# Nanobody substitutions against Bordetella transcription elongation factor GreAB

Target sequence: MSASHTERIFSELDRVRIERLAARFPTPDGLPHAVLEGFDEGDFLMPSDIPSDVVTVNSRLLVRDQDGAEREITICYPSEADAPKGFISVLSPVGGHLLGHRVGATVSWVDASGTPATLHIEALLFQPEASGELAL

Starting nanobody, numbered sequentially along its chain: QLQLVESGGGLVQAGGSMRLSCAASRNFGIDSMGWHRQAPGKQRELVAKIAYDGIEYADSVKGRFTISRDNTKNTVYLQMNSLKVEDTAVYYCAARLVLKKEPYWGQGTQVTVSS

The predicted pose of the binder on its target:
């Protein structure tokens, strides 16, 4: 395995579902969803080949922001999103920038207003691919 | 840390229109923004909420109010048409951050609808 983009890894199953959903739910400003831009930066693997420390859809993770706030969140498909319960859509800016990164990564970007944002992935508490619960 | 500043309130005659604005001090990590209102002696109630994936309205304002968001300005708007005396209230902007369970609130802006 040479020339892989080891910084980001995506499930091929998640890719197909995300691309279909992104076409149905365009961003308010017409700019590409963050997750779609991320697909250009990484490799696509079958679910059984995904390393156990990679953030995938329906993964639950502990994140810390630039202000030191920490929270357990789950990256999910839009129909399951519920921010008060910690369910964050993969089509949202936060969900889209986290997908495909590994535990220990520092993820940084500049939002549409020019404001810098940084999140740290402290732990991956559940990953469907590692647990075998791919039908979630 | 997140600051929300409402503007655009005031006095308007029944049947009239008004537009409220709410500017957020940052865009990073905002999951949703919306408007609640509180009339004298009543509990605060949801009016409208907008997130990256959809919009929710209270039944009492559907068809009359429209919420929209400009991410490049970190601003959400509430266009209020066909105003009724019953819409008289202090309107509060609210924002929910991804990493916080509790929403942030603005200071509120008074909307008064006269007959």
């Amino acid at each position: 395995m040479s020339a892989s983009h080891t910084e980001r890894i995506f499930s091929e199953l998640d890719r197909v579902r995300i691309e279909r959903l992104a076409a149905r739910f365009p961003t308010p400003d017409g700019l590409p969803h963050a997750v779609l831009e991320g697909f250009d930066e990484g490799d696509f693997l079958m679910p059984s080949d995904i390393p156990s420390d990679v953030v995938t859809v329906n993964s639950r993770l502990l994140v810390r922001d630039q202000d030191g706030a920490e929270r357990e969140i789950t990256i999910c498909y839009p129909s399951e999103a519920d921010a008060p319960k910690g369910f964050i859509s993969v089509l949202s800016p936060v969900g889209g920038h986290l997908l495909g990164h590994r535990v220990g990564a520092t993820v940084s970007w500049v939002d549409a207003s020019g404001t810098p944002a940084t999140l740290h992935i402290e732990a991956l508490l559940f990953q469907p691919e590692a647990s075998g619960e791919l039908a979630l | 840390q997140l600051q929300l500043v409402e503007s655009g309130g005031g006095l308007v005659q029944a049947g009239g229109s008004m537009r409220l604005s709410c500017a957020a001090s940052r865009n990073f990590g905002i999951d949703s923004m919306g408007w609640h209102r509180q009339a004298p002696g009543k509990q605060r109630e949801l009016v409208a909420k907008i997130a990256y994936d959809g919009i929710e309205y209270a039944d009492s304002v559907k068809g009359r109010f429209t919420i929209s968001r400009d991410n490049t300005k970190n601003t959400v708007y509430l266009q209020m048409n066909s105003l009724k005396v019953e819409d008289t209230a202090v309107y509060y902007c609210a924002a929910r951050l991804v990493l916080k369970k509790e929403p942030y609130w603005g200071q509120g802006t008074q909307v008064t609808v006269s007959s």

Every structure and every effect on binding described here is predicted by computation rather than measured.

## The three binding loops

What happens when the starting nanobody takes leucine in place of Phe28 and glutamine in place of Tyr52? In CDR1, Phe28 rests against the target's Asp65, Gln66, Trp109, Ala117 and Leu119 and makes a backbone hydrogen bond to Asp111. In CDR2, Tyr52 meets target Ser92.

The step is expected to reduce affinity, so the start remains the parent, the design on which the next step builds. The variant cannot be placed reliably on the target. Losing aromatic surface may matter, but the two substitutions cannot be judged separately.

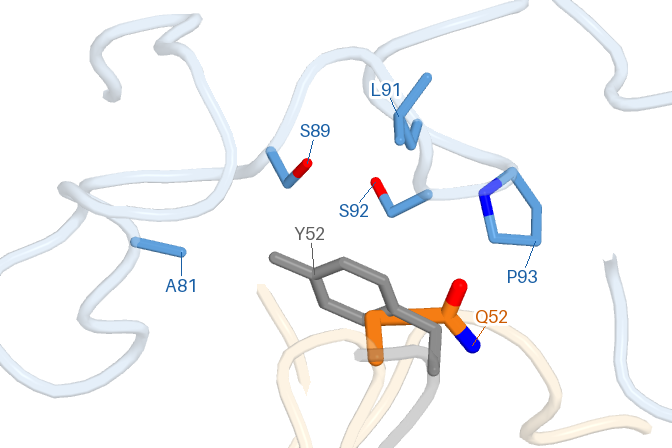
Glutamine in place of Tyr52, overlaid on the parent's pose near target Leu91, Ser92 and Pro93, with the old side chain gray, the new one orange and target residues blue. Only one of the repeated predictions is pictured each time, with dashes for its possible hydrogen bonds; only those that persist from model to model count as bonds in the text.

How does the design fare with serine in place of Phe28 and aspartate in place of Arg96? Phe28 covers the patch around target Trp109, while Arg96 in CDR3 lies against target Ala83 and Pro84.

The predicted effect is strongly positive, and this variant becomes the parent. Ser28 only grazes target Asp111 and Ala117, and Asp96 keeps the Pro84 contact. Binder Asn27 now touches and hydrogen-bonds to target Asp111, while binder Leu99 trades target Val63 for Ala69. Smaller side chains may let the loops settle differently, though neither substitution can take the credit alone.

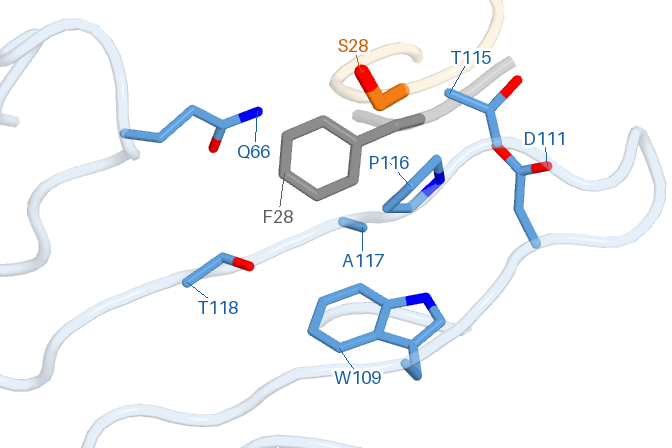
Serine in place of Phe28, with target Trp109, Asp111 and Ala117.

What follows from methionine in place of Ile50 and isoleucine in place of Leu97? Ile50 in CDR2 contacts target Pro28, and Leu97 in CDR3 brushes target Arg71 and Ala83.

This pair is expected to hurt badly and is dropped. No dependable pose emerges, and the parent's modest contacts here do not explain so large an effect from such conservative substitutions.

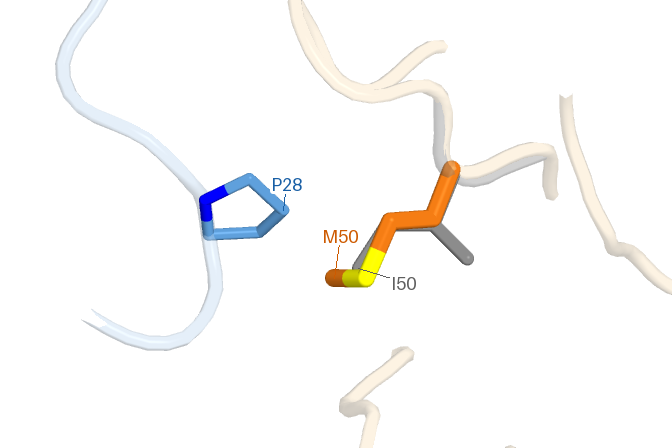
Methionine in place of Ile50, beside target Pro28.

## CDR2 and CDR3

What is the effect of isoleucine in place of Tyr52 and aspartate in place of Leu99? In this parent, Tyr52 lies against target Pro28, Ser92 and Pro93, and Leu99 against target Asp65 and Ala69.

The step is expected to reduce affinity sharply, so the parent stays. The new contacts are uncertain. Aspartate could be repelled by target Asp65, and isoleucine lacks the flat ring that often pairs well with prolines.

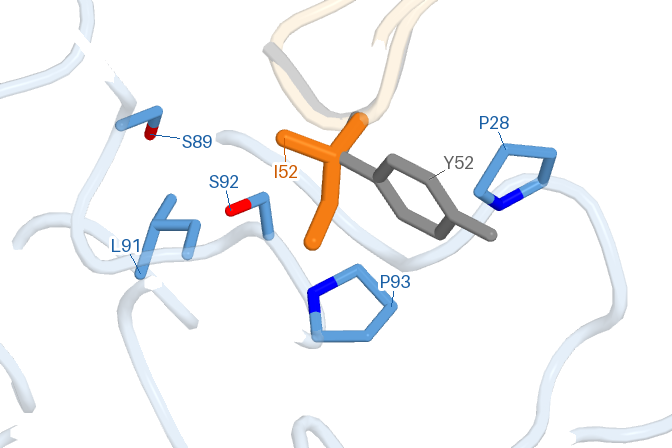
Isoleucine in place of Tyr52, overlaid on the parent's pose near target Pro28, Ser92 and Pro93.

How does CDR3 respond to tryptophan in place of Val98 and glycine in place of Lys101? Val98 sits among target Ile73, Ile88 and Val94, with a backbone hydrogen bond to Arg71. Lys101 only skims target Arg71 and Pro84.

A large negative effect is predicted, and neither substitution is kept. Although the model finds no convincing complex to inspect, tryptophan is plausibly too bulky for the hydrophobic pocket that holds valine. Glycine may also loosen the loop.

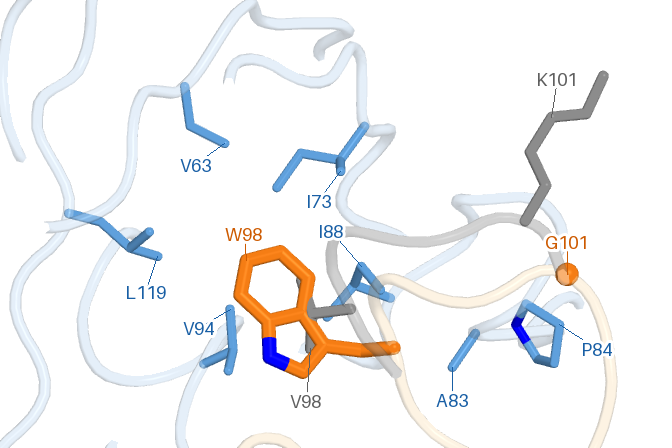
Tryptophan in place of Val98 and glycine in place of Lys101, with target Ile73, Pro84, Ile88 and Val94.

What about phenylalanine in place of Val98 and glutamine in place of Lys101? Again the valine starts among target Ile73, Ile88 and Val94, and the lysine at the edge of the interface.

These too are expected to hurt greatly, leaving the parent unchanged. The pose is again unresolved. With different replacements at 101 giving a similar result, suspicion falls on the shared feature, a large ring at 98, although both variants also lose the lysine's charge.

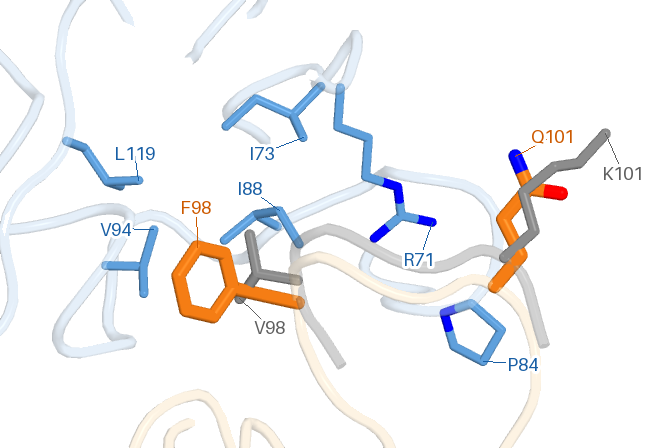
Phenylalanine in place of Val98 and glutamine in place of Lys101, with target Arg71, Ile73, Ile88 and Val94.

What comes of phenylalanine in place of Tyr52 and alanine in place of Asp96? The tyrosine touches target Pro28, Ser92 and Pro93, and the aspartate touches target Pro84.

The predicted effect is negative, and the parent is retained. Phe52 holds on to Ser92 and Pro93 but loses Pro28, while Ala96 still meets Pro84. The ring seems able to preserve the pose, with the cost perhaps coming from the missing hydroxyl, the missing carboxylate or both.

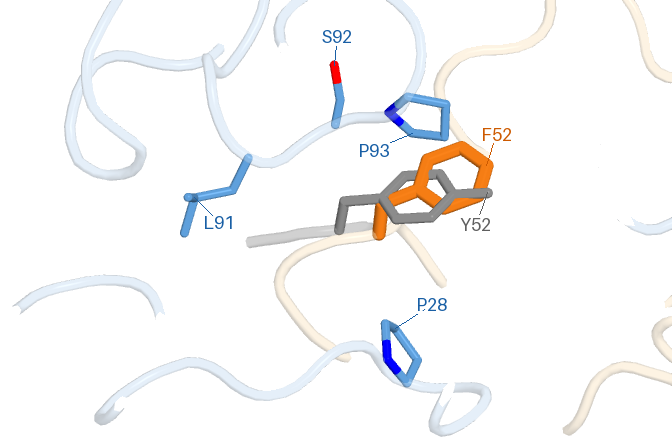
Phenylalanine in place of Tyr52, with target Pro28, Ser92 and Pro93.

How does CDR2 take arginine in place of Tyr52 and glutamate in place of Asp53? Tyr52 spans target Pro28, Ser92 and Pro93, while Asp53 leans on target Pro78.

The pair is expected to reduce affinity greatly and is set aside. No trustworthy pose results. Long, flexible, charged side chains may suit this surface poorly, since its prolines offer them no complementary charge.

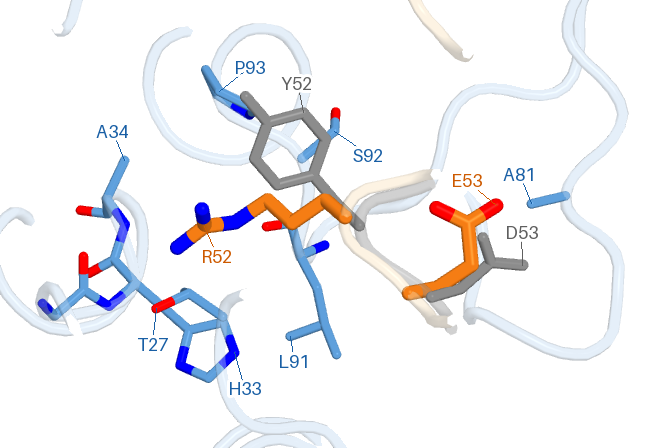
Arginine in place of Tyr52 and glutamate in place of Asp53, overlaid on the parent's pose near target His33, Ala81, Ser92 and Pro93.

What results from phenylalanine in place of Asp96 and leucine in place of Val98? Asp96 adjoins target Pro84, and Val98 occupies the pocket formed by target Ile73, Ile88 and Val94.

The predicted effect is strongly negative, so the parent stands. The variant has no well-defined position on the target. Even leucine may be the wrong size or shape for the pocket, but crowding by the ring at 96 is also possible.

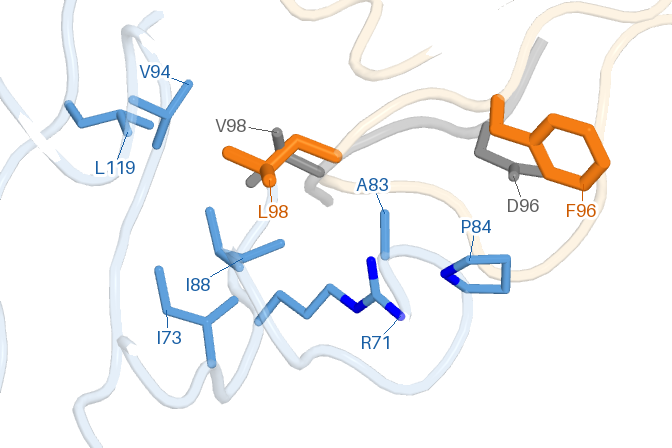
Leucine in place of Val98 and phenylalanine in place of Asp96, with target Ile73, Pro84, Ile88 and Val94.

## CDR1 and its neighboring loops

What happens with aspartate in place of Ser28 and alanine in place of Val98? Ser28 lightly touches target Asp111 and Ala117, while Val98 contacts target Ile73, Ile88 and Val94.

This step is expected to hurt severely and is not carried forward. Ala98 keeps the backbone bond to target Arg71 and still meets Ile88 and Val94, but no longer reaches Ile73. Binder Leu99 loses target Asp65 and Ala69, and Asp28 merely brushes target Thr115. An underfilled pocket is a likely contributor, and the new negative charge near target Asp111 may be another.

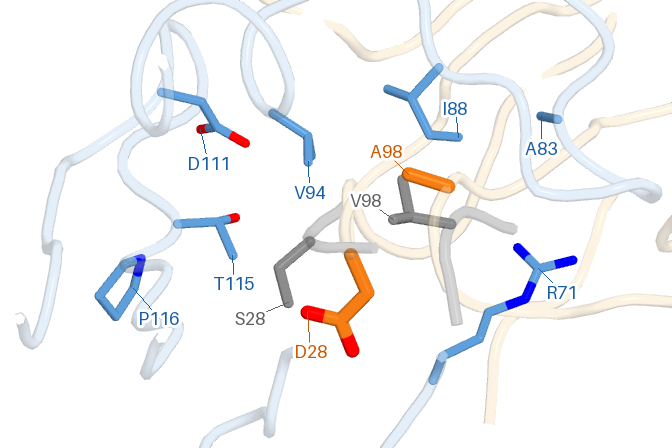
Alanine in place of Val98 and aspartate in place of Ser28, with target Arg71, Ile88, Val94 and Thr115.

How do lysine in place of Ser28 and phenylalanine in place of Leu99 compare with the parent? The serine grazes target Asp111 and Ala117, and the leucine rests on target Asp65 and Ala69.

They are expected to reduce affinity by a wide margin and are discarded. Yet Lys28 forms a salt bridge with target Asp67, and Phe99 spreads across target Val63, Asp65, Ala69, Glu70, Arg71 and Leu119. These contacts do not explain the result, a reminder that touching more of the target need not improve a design.

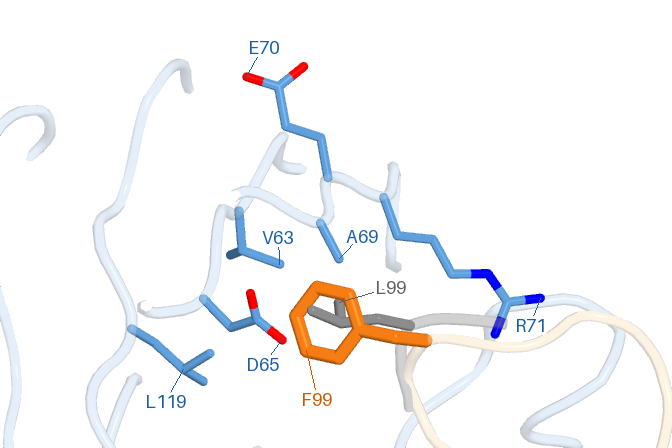
Phenylalanine in place of Leu99, with target Val63, Asp65, Arg71 and Leu119.

What does CDR1 do with phenylalanine in place of both Ser28 and Gly29? Ser28 has only glancing contact with target Asp111 and Ala117, and Gly29 has no lasting contact at all.

The step is expected to enhance affinity, and the variant becomes the parent. Phe29 settles against target Val94, Trp109, Ala117 and Leu119, whereas Phe28 finds no stable partner. Binder Asn27 eases off target Asp111, binder Leu99 loses target Ala69, and binder Asn71 loses a hydrogen bond to target Asp29. Covering the hydrophobic patch with Phe29 probably outweighs these losses, although that substitution is not tested alone.

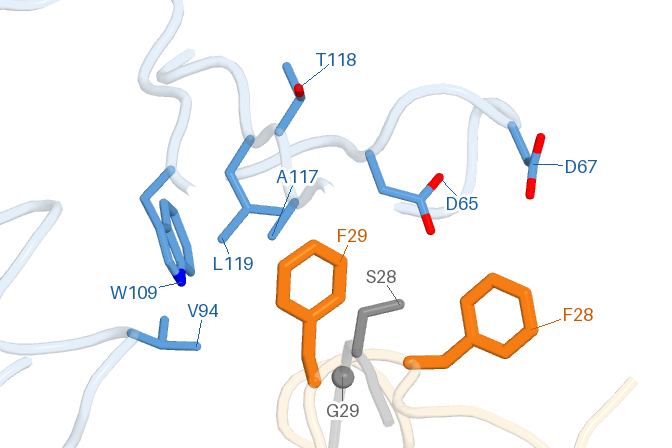
Phenylalanine in place of both Gly29 and Ser28, with target Val94, Trp109, Ala117 and Leu119.

What is the effect of glutamate in place of Asp31 and glycine in place of Glu102? Asp31 in CDR1 touches target Ala83, while Glu102 in CDR3 has no consistent contact with the target.

The combination is expected to hurt, so the parent is kept. Glu31 retains Ala83, reaches target Ile88 and hydrogen-bonds to Ser92. Binder Ile50 and Asn71 also regain target Pro28 and Asp29, respectively. These gains leave the outcome unexplained, though glycine might make CDR3 too flexible.

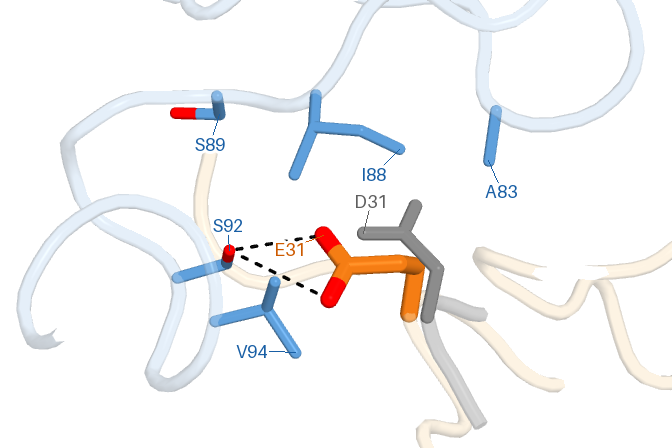
Glutamate in place of Asp31, with target Ala83, Ile88 and Ser92.

How does the design respond to leucine in place of Phe29 and glutamate in place of Lys101? Phe29 covers target Val94, Trp109, Ala117 and Leu119, and Lys101 just reaches target Arg71 and Pro84.

A strongly negative effect is predicted, and the parent stays. The variant cannot be positioned with confidence. Leucine may cover the patch less fully than a ring, but the charge reversal could also matter, since every variant that replaces Lys101 fares poorly.

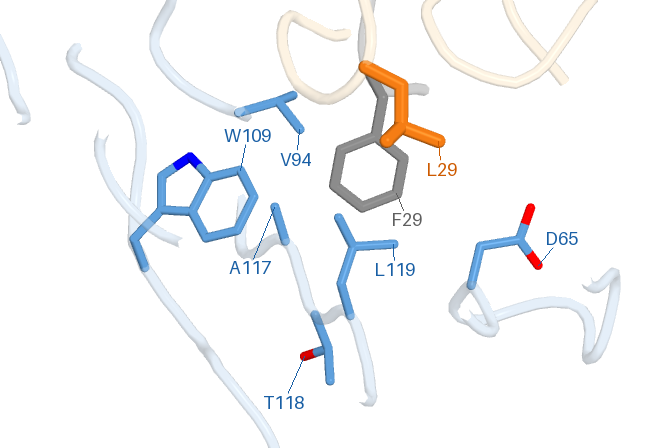
Leucine in place of Phe29, with target Val94, Trp109 and Leu119.

What follows from histidine in place of Asn27 and threonine in place of Tyr52? Asn27 in CDR1 now only brushes target Asp111, while Tyr52 still lies on target Pro28, Ser92 and Pro93.

This pair is expected to hurt greatly and is not adopted. Its binding geometry is uncertain. The result fits the other variants that lose the ring at 52, although histidine's share cannot be separated out.

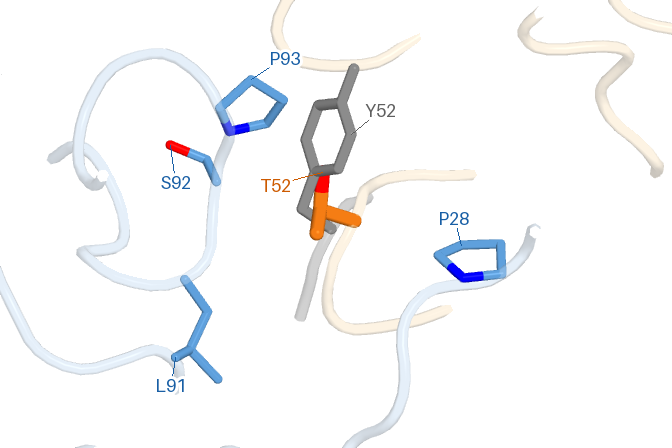
Threonine in place of Tyr52, with target Pro28, Ser92 and Pro93.

What if glutamate in place of Asp31 comes with serine in place of Leu97? Asp31 meets target Ala83, and Leu97 makes faint contact with target Arg71 and Ala83.

The predicted effect is about neutral, and the parent remains. Glu31 again adds target Ile88 and a hydrogen bond to Ser92, while Ser97 skims target Arg71. Unless their effects cancel, both seem tolerated, which points toward glycine at 102 as the liability in the earlier Glu31 variant.

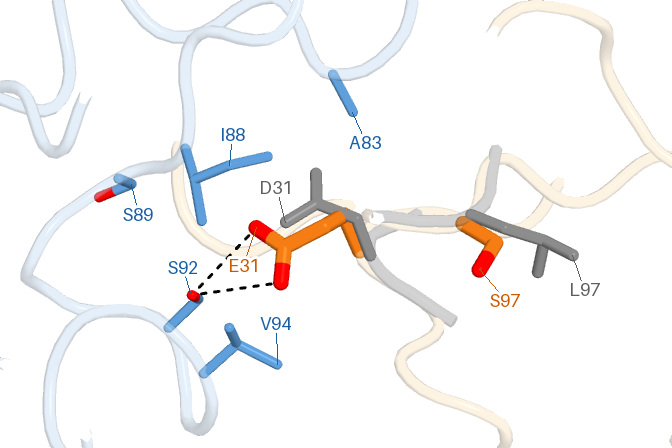
Glutamate in place of Asp31 and serine in place of Leu97, with target Ala83, Ile88 and Ser92.

What comes of tyrosine in place of Asn27 and methionine in place of Val98? Asn27 grazes target Asp111, and Val98 nestles among target Ile73, Ile88 and Val94 with its backbone bonded to Arg71.

The step is expected to reduce affinity steeply, and the parent is unchanged. No reliable pose is found. Methionine is hydrophobic but may be too long for a pocket that appears to suit valine, and the bulkier residue at 27 may contribute.

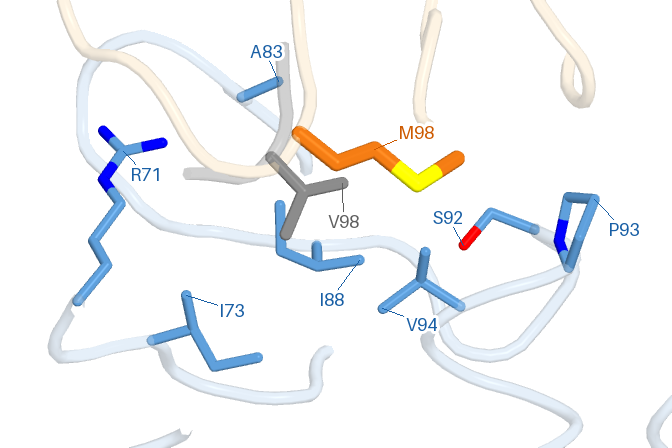
Methionine in place of Val98, with target Arg71, Ile73, Ile88 and Val94.

## The whole interface

The best design overall is the parent carrying Phe28, Phe29 and Asp96: QLQLVESGGGLVQAGGSMRLSCAASRNFFIDSMGWHRQAPGKQRELVAKIAYDGIEYADSVKGRFTISRDNTKNTVYLQMNSLKVEDTAVYYCAADLVLKKEPYWGQGTQVTVSS

Because position 28 returns to phenylalanine, it differs from the start only by phenylalanine in place of Gly29 and aspartate in place of Arg96. Together these are expected to enhance affinity greatly, though confidence in the modelled interface is moderate.

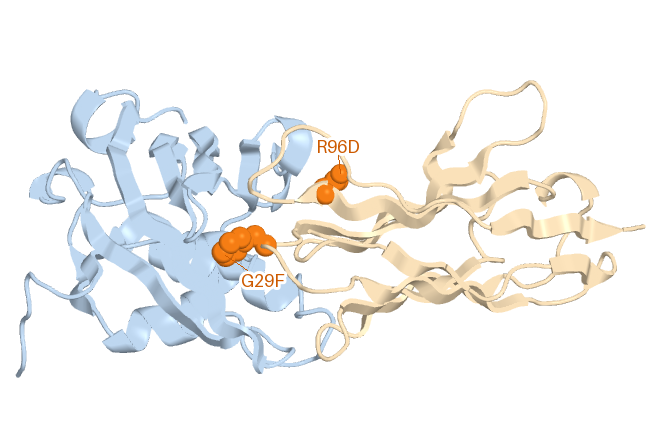
The whole final complex, with the target pale blue, the binder pale orange and the side chains that differ from the start as orange spheres.

The predictions favor a binder built around three side chains. Compact, branched Val98 fits among target Ile73, Ile88 and Val94. Aromatic Phe29 covers target Val94, Trp109, Ala117 and Leu119. A ring at 52, preferably tyrosine, lies along target Pro28, Ser92 and Pro93. Around them, binder residues 98 and 100 make backbone hydrogen bonds to target Arg71, Leu99 meets target Asp65, and aspartates at 31, 53 and 96 touch target Ala83, Pro78 and Pro84, respectively. Glutamate also appears acceptable at 31.

The predictions disfavor larger or smaller residues at 98, non-aromatic residues at 52, leucine at 29, aspartate or phenylalanine at 99, and possibly the loss of Lys101 or a glycine at 102. Since every step pairs two substitutions, these preferences are inferences, strongest at 52 and 98, where several different variants agree.